A small protein binding this site on a bacterial transglycosylase-like protein with an SLT domain faces a mixed chemical problem. Exposed strand edges offer backbone hydrogen bonds, while the neighbouring helices and loops present aliphatic and aromatic side chains interspersed with charges. The binder must cover the nonpolar surface without stranding polar groups away from water.

The target sequence is MVRHLSVDGLFTATRRVALVLAFSVHAAQAAHGASSPAHVAANLDERIACSIAAAVKFQIPVNAMLAVAEQEAGRPGLRVKNSNGSFDLGAMQINTAYLVELKRYGITAQDVIAPGCYPYELAAWRIRGHILADRGDMWTRIANYHSRTPKYNAVYRRAVMVKAGKWAEWLKVRYPIYEVNELPRLD

The starting binder, of 64 residues, is MKKSFEFLNQPVELDENGDVILNSRQNGKTYRLSFEDGKPVLSSDTDDEELAEAVKEIEEAFYS

Structure prediction before any mutation:
């Protein structure tokens, strides 16, 4: 679950696990329906929900993941051409050059441009990889999601830090949290 | 600027089904994030008129 095997098995299984999650919800309600209070539910924006779920699954800071998702400002179906001829795709603006590296895992452009959480899971996995492997302060490493070129990284880093600071303050007053400066190792 | 080096690894609990649990400080209620037929929902185990407000607050923060 920690290495490249987790990427192949996790992302492929995740697309099919969505059916299992729907099944689990039905089973849980059936078990408690006779004596439990009524459940109420409200739709939650997909970008928000998928960002939170992906951040938890891949153990990156929720405020950072929300900030990156907000900064990318993508949507399902979006294709943005870059000056070098590559494209940024979908909700998390995943670059087609990166997809070439992912082809061996069966990950396609369709996977990252489609609606649902898969693009957010891939982005969170990528961000975690940068945090664990790259040099510099954590925000520089997070901004490597966008660019390793120092000038472009610094611009992205500043924008993401502003958004992440907003989310940190917003979350602190509403939910139990703890603050960390380093990710725990995945073993 | 110094606060920007502090992160939230929220102490989000997972339930038996892998759904994310959010424990609200503001009203003491527990909300569950899950995906029903692939659609994300926030739910409560109690009748909770504040659920719609909780959804509205986070969406306003995201799109502000």
């Amino acid at each position: 679950m920690v290495r490249h095997l987790s990427v192949d098995g996790l992302f492929t299984a995740t697309r099919r696990v969505a059916l299992v999650l729907a099944f689990s919800v039905h089973a849980a309600q059936a078990a408690h329906g006779a004596s439990s209070p009524a459940h109420v539910a409200a739709n939650l924006d997909e970008r928000i929900a998928c960002s939170i779920a992906a951040a938890v699954k891949f153990q990156i800071p929720v405020n950072a993941m929300l900030a990156v998702a907000e900064q990318e400002a993508g949507r399902p179906g979006l294709r943005v051409k870059n000056s070098n001829g590559s494209f940024d795709l979908g909700a998390m603006q995943i670059n087609t050059a990166y997809l070439v590296e992912l082809k061996r895992y069966g990950i396609t452009a369709q996977d990252v441009i489609a609606p649902g959480c898969y693009p957010y899971e891939l982005a969170a996995w990528r961000i975690r990889g940068h945090i664990l492997a790259d040099r510099g302060d954590m925000w520089t490493r997070i901004a490597n999601y966008h660019s390793r070129t120092p000038k472009y990284n610094a611009v992205y880093r500043r924008a993401v830090m502003v958004k992440a600071g907003k989310w940190a303050e917003w979350l602190k007053v509403r939910y139990p949290i703890y603050e960390v400066n380093e990710l725990p190792r995945l073993d | 600027m110094k606060k920007s080096f502090e992160f939230l690894n929220q102490p989000v609990e997972l339930d038996e089904n892998g759904d994310v649990i959010l424990n609200s400080r503001q009203n003491g209620k527990t909300y569950r994030l899950s995906f029903e037929d692939g659609k994300p929902v926030l739910s409560s185990d109690t009748d909770d008129e504040e659920l719609a407000e909780a959804v509205k607050e986070i969406e306003e923060a995201f799109y502000s």

Every structure and binding outcome here is computed; nothing has been measured. Each mutant carries substitutions in the binder and is compared with the reference, the best design so far. Initially this is the starting binder, which pairs its strands with the target and lays a helix against target Ile48, Trp167 and Trp170.

Binding with N23I+T46V is predicted to worsen sharply. Binder Asn23 rests against target Pro176, whereas isoleucine only grazes it, and position 46 is peripheral with either side chain. The pose shifts, and binder Arg25 loses its packing against target Tyr175. A more hydrophobic residue thus need not make more contact.

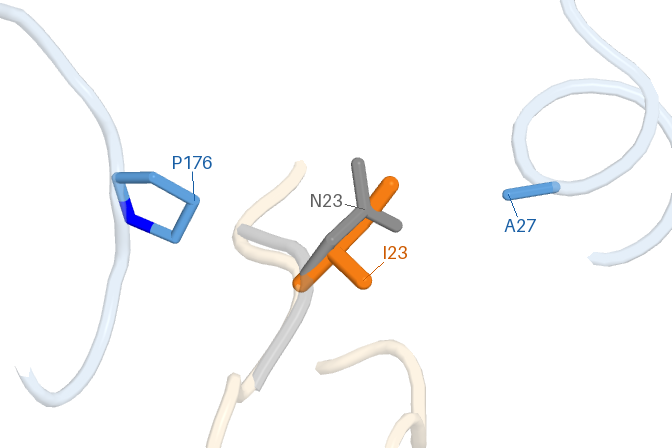
N23I near target Ala27 and Pro176, with the old side chain in gray, the new one in orange and target residues in blue. Throughout, dashed lines are the polar contacts of just the one model drawn; the text goes by what most predictions agree on, which may be fewer bonds.

The E6Q+L8V+L22I+D37N mutant is likely to bind much less avidly than the reference. Binder Val8 gains backbone hydrogen bonds to target Val62 and Asn63, Ile22 keeps the contact with target Tyr175, and positions 6 and 37 contribute little. Binder Asn23 leaves target Pro176, but the contacts do not explain so large a decline.

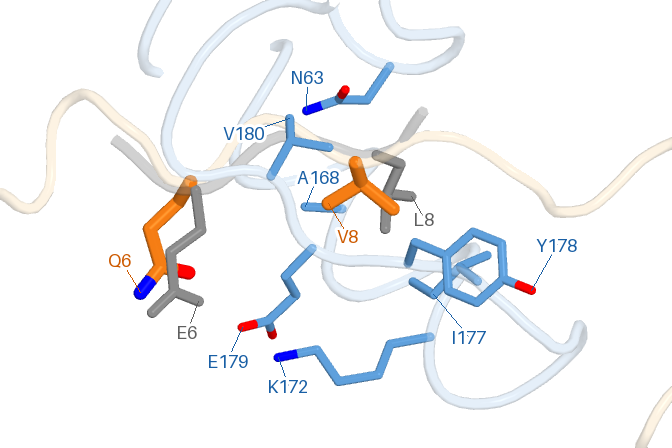
L8V and E6Q among target Asn63, Ala168, Ile177 and Glu179.

The binder with K3R+E36R should, by prediction, bind less avidly than the reference. Neither position touches the target steadily, before or after. Binder Ser4 loses a hydrogen bond to target Trp139 and Val41 leaves target Ala42, so any effect is probably indirect.

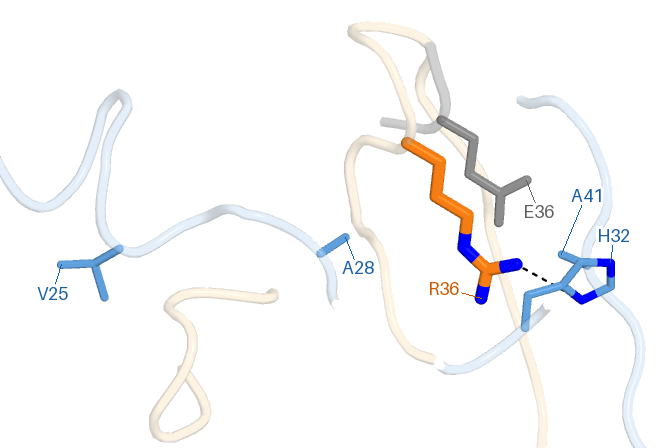
E36R with target Val25, Ala28, His32 and Ala41.

If K3F+E6I+L14K+S44A were made, binding would probably improve, and this mutant becomes the reference. Binder Lys3 has no steady partner, but phenylalanine lies against target Trp139 and Met161. Where Glu6 skims the surface, Ile6 settles among target Val62, Ala168, Leu171 and Ile177 and hydrogen-bonds through its backbone to target Val62 and Asn63. Binder Lys14 gives up leucine's contact with target Val56, while Ala44 adds a backbone hydrogen bond to target His39.

The pose also shifts, with binder Phe5 taking over from Phe7 in pairing with target Val180. Burial of the new hydrophobic side chains plausibly drives the gain, although no substitution is tested alone.

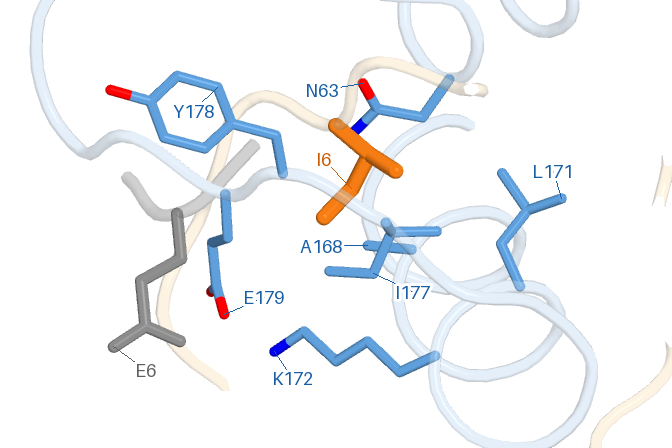
E6I among target Asn63, Ala168, Leu171 and Ile177, with the old binder laid onto the new pose.

Binding with F5E+L33K is predicted to weaken. Glutamate keeps the backbone pairing of binder Phe5, but loses target Trp139, Ile142 and Leu183 and brings its charge near target Glu182. Binder Lys33 touches target Leu44 in place of Ala49 and Ile52. Both substitutions put charges at nonpolar contacts, and either could be responsible.

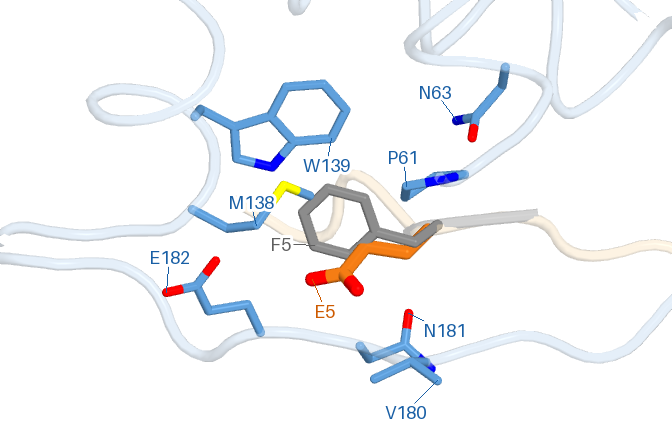
F5E beside target Pro61, Met138, Trp139, Val180 and Glu182.

The L22Q+R25L+V55I+E59A mutant is expected to bind far less avidly than the reference. No reliable complex emerges, so only the old contacts can be read. Binder Leu22 lies against target Tyr175, Arg25 hydrogen-bonds to the backbone of target Lys172, and Glu59 to that of target Asp45. Leucine and alanine have no polar side-chain groups for such bonds, which may contribute.

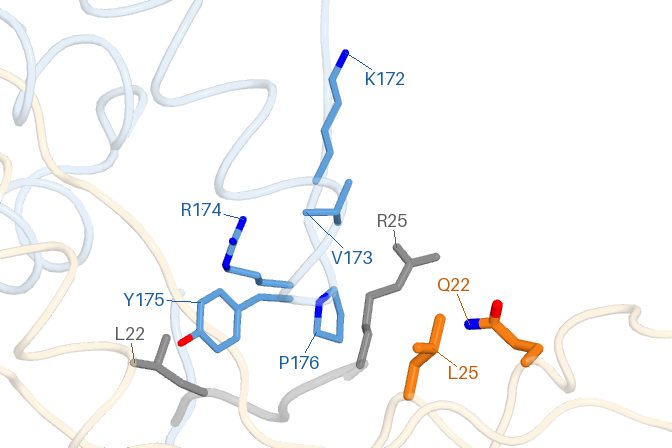
R25L and L22Q near target Lys172, Arg174, Tyr175 and Pro176, with the mutant laid onto the earlier pose.

The binder with E13Q+N23A+V41A+Y63F should bind much less avidly in the model. Binder Phe63 still touches target Asp45 and Arg47 but, lacking tyrosine's hydroxyl, no longer hydrogen-bonds to them. Binder Ala41 loses valine's packing on target Ala41, Ala23 keeps target Pro176, and position 13 stays clear. Small deletions of chemistry may be adding up.

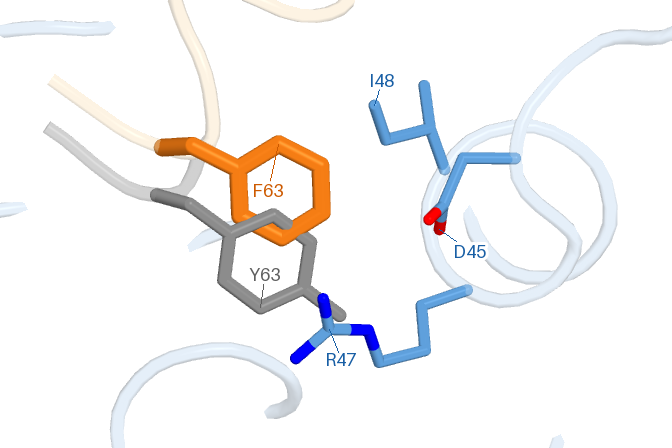
Y63F beside target Asp45, Arg47 and Ile48.

If F5L+P40V were made, predicted binding would be severely compromised. Binder Leu5 retains its backbone pairing but no longer packs against target Ile142 or Val180. Binder Val40 loses proline's contact with target Glu46 and its backbone hydrogen bond to target Leu44. Matching hydrophobicity without matching shape appears insufficient.

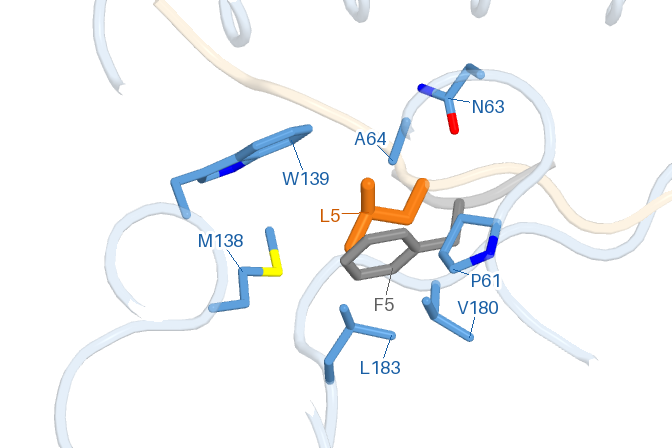
F5L among target Pro61, Met138, Trp139, Val180 and Leu183.

Binding with I21F+L22F is predicted to fall steeply. Binder Ile21 has no steady target partner, and Leu22 meets target Tyr175. Adjacent aromatic rings might crowd this strand, but the mutant cannot be placed with confidence, and the cause remains open.

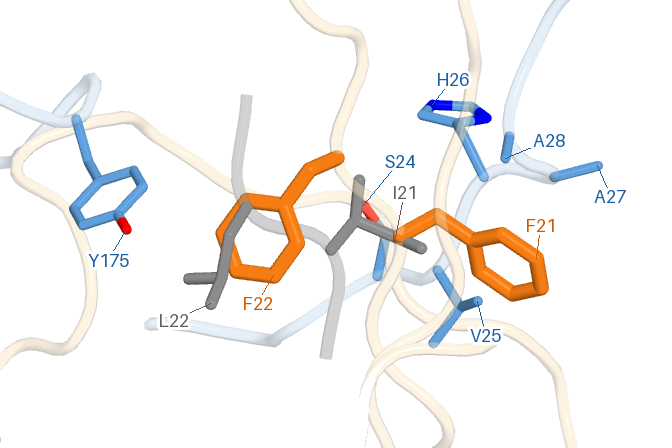
L22F and I21F with target Ser24 to Ala28 and Tyr175, the mutant laid onto the earlier pose.

The F5L+I21F mutant is likely to bind far less avidly than the reference. It too has no dependable pose. Leucine removes the binder ring that sits among target Pro61, Met138 and Trp139. Each substitution has already appeared in a much poorer mutant, so suspicion falls on both.

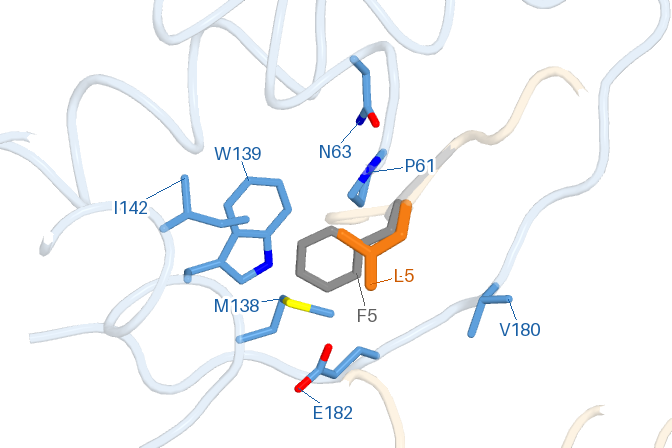
F5L near target Pro61, Met138, Trp139 and Ile142.

The binder with V12F+L22N+L42A+L51N is expected to bind much less avidly than the reference, and its placement is uncertain. Asparagine replaces the binder leucines that cover target Tyr175 and the target strand from Val40 to Ala42, which would make nonpolar contacts polar. Binder Leu42 pairs with that strand through its backbone, and Val12 has no steady partner; their share is unclear.

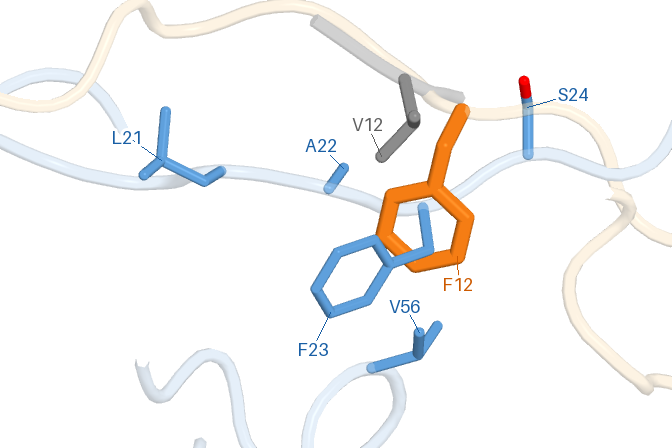
V12F with target Leu21 to Ser24 and Val56, the mutant laid onto the earlier pose.

If F3W+A44V+D45N+E59L were made, binding would probably suffer greatly. The model settles on no convincing complex. Tryptophan may be too bulky for binder Phe3's place against target Trp139 and Met161. The other substitutions alter binder Ala44 and Asp45, which hydrogen-bond to target His39, and Glu59, which bonds to the backbone of target Asp45.

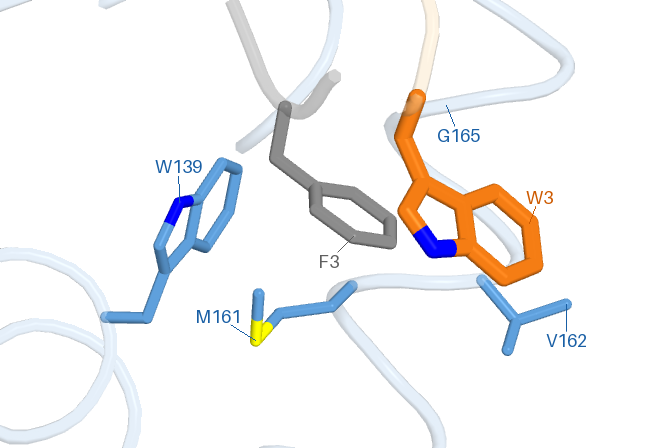
F3W beside target Trp139, Met161, Val162 and Gly165, with the mutant laid onto the earlier pose.

Binding with Q10F+T46V is predicted to improve, and this mutant becomes the reference. Binder Gln10 already lies against target Tyr178, and phenylalanine offers that ring an aromatic partner. Binder Val46 loses the backbone hydrogen bond to target Ala38, while Ile58 regains target Trp167. Since T46V also occurs in a much poorer mutant, Phe10 is the likelier source of the gain, though it is not isolated.

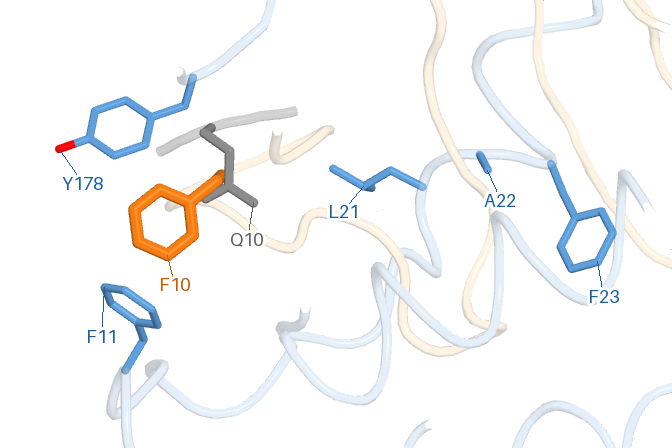
Q10F with target Tyr178, Phe11, Leu21 and Phe23.

The K14H+Y63D mutant is predicted to bind less avidly than the reference. Binder position 14 stays out of contact. Binder Asp63 forms a salt bridge with target Arg47 but surrenders tyrosine's packing and hydrogen bond with target Asp45. Together with the Phe63 mutant, this suggests that both ring and hydroxyl are useful.

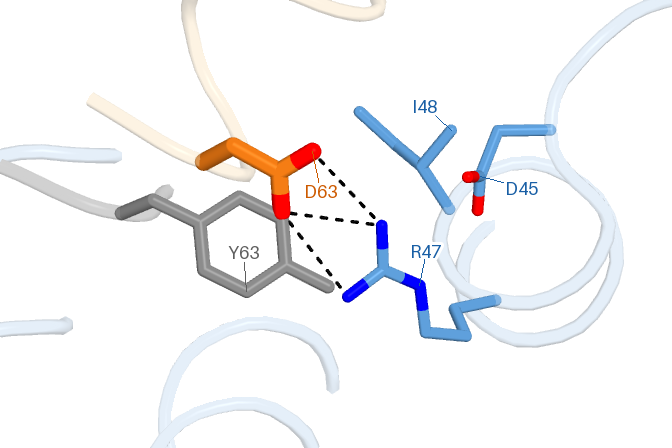
Y63D beside target Asp45, Arg47 and Ile48.

The binder with S4A+F10H+E13P+S24R should bind far less avidly by computation, and no trustworthy pose is found. Alanine removes the hydroxyl of binder Ser4, which hydrogen-bonds to target Glu179 and Asn181, and histidine offers target Tyr178 a more polar ring. Binder positions 13 and 24 have little prior contact, although proline could distort its loop.

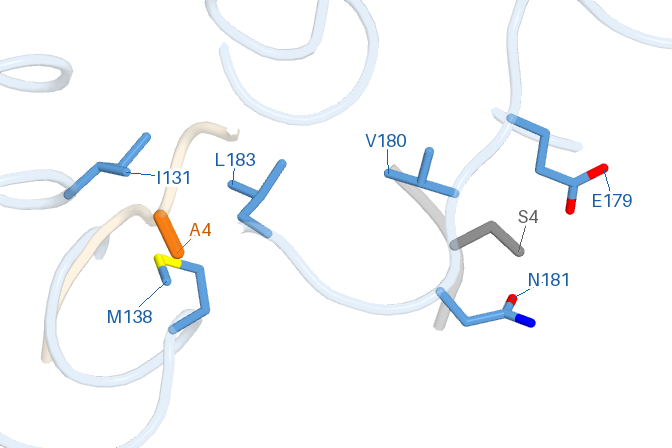
S4A near target Glu179, Val180 and Asn181, with the mutant laid onto the earlier pose.

If F3L+F35Y+L42M+F62L were made, predicted binding would be badly compromised. The mutant has no well-defined position. In the reference, binder Phe62 reaches target Ile48, Leu66, Ala69 and Trp167, and Phe35 covers target Ala49, Cys50, Ala53 and Cys117. Leucine at 3 or 62 could underfill its site, and tyrosine could bury an unpartnered hydroxyl. The contribution of Met42 cannot be separated.

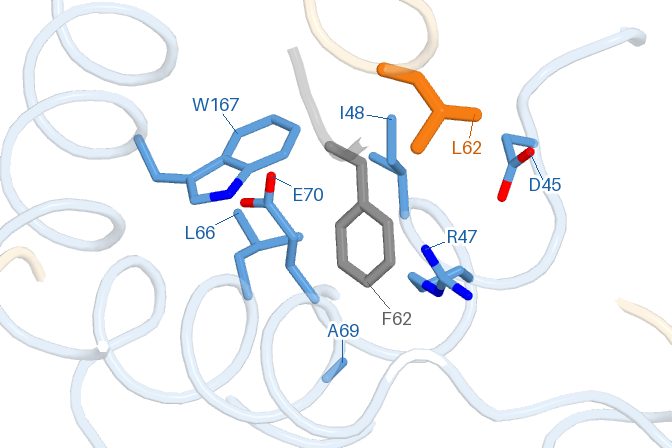
F62L among target Arg47, Ile48, Leu66, Ala69, Glu70 and Trp167.

Binding with K39R+D47N is predicted to hold about level, and the reference is retained. Binder Arg39 merely brushes target Asn43, and Asn47 brushes target Ser35 and Val40. Modest changes at these marginal positions seem to be tolerated.

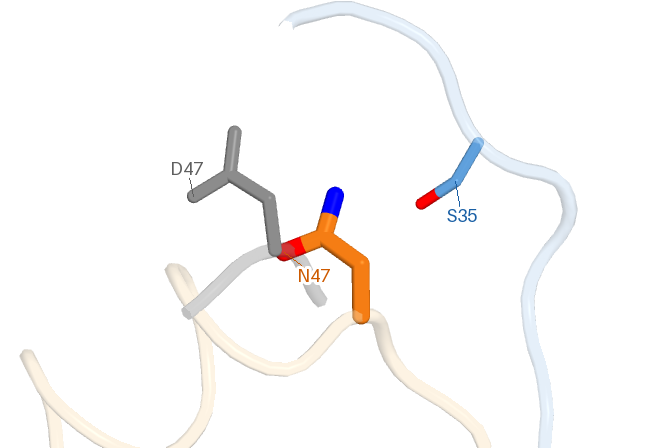
D47N near target Ser35.

The E16S+S24F+E53K+A61M mutant is likely to bind much less avidly than the reference. Binder Phe24 gains packing against target Arg174 and Tyr175, Met61 adds packing against target Lys166, and positions 16 and 53 remain free. However, binder Phe10 leaves target Tyr178 and Val20 leaves target Ile52. The added bulk may be disturbing established contacts.

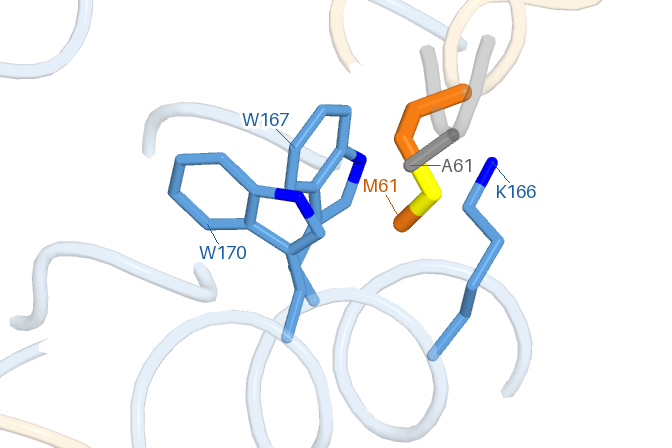
A61M beside target Lys166, Trp167 and Trp170.

The best design overall carries K3F+E6I+Q10F+L14K+S44A+T46V. It is predicted to bind far better than the starting binder, with a confidently modelled interface.

Its sequence is MKFSFIFLNFPVEKDENGDVILNSRQNGKTYRLSFEDGKPVLSADVDDEELAEAVKEIEEAFYS

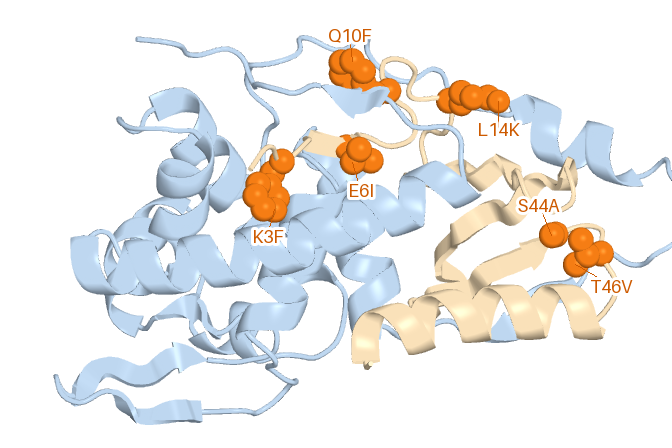
The final complex, with the target in pale blue, the binder in pale orange and the side chains that differ from the start as orange spheres.

The predictions favor a binder that pairs its backbone with the target at Val40 to Leu44, Val62, and Tyr178 to Val180, and fits hydrophobic side chains alongside. The preferred arrangement has binder Phe3 and Phe5 around target Trp139, Ile6 toward target Ala168 and Leu171, and Phe10 against target Tyr178. Binder Phe35 and Phe62 cover the target helices, while leucines at 22, 33 and 51 meet target Tyr175, Ile52 and the Val40 strand. Polar groups belong where they have partners: binder Ser4 with target Glu179, Arg25 with the backbone of target Lys172, and Tyr63 with target Asp45.

With the caution that every substitution was tested in combination, the predictions disfavor charges on nonpolar patches, smaller replacements for the fitted phenylalanines, loss of hydrogen-bonding groups, and added bulk that displaces existing contacts.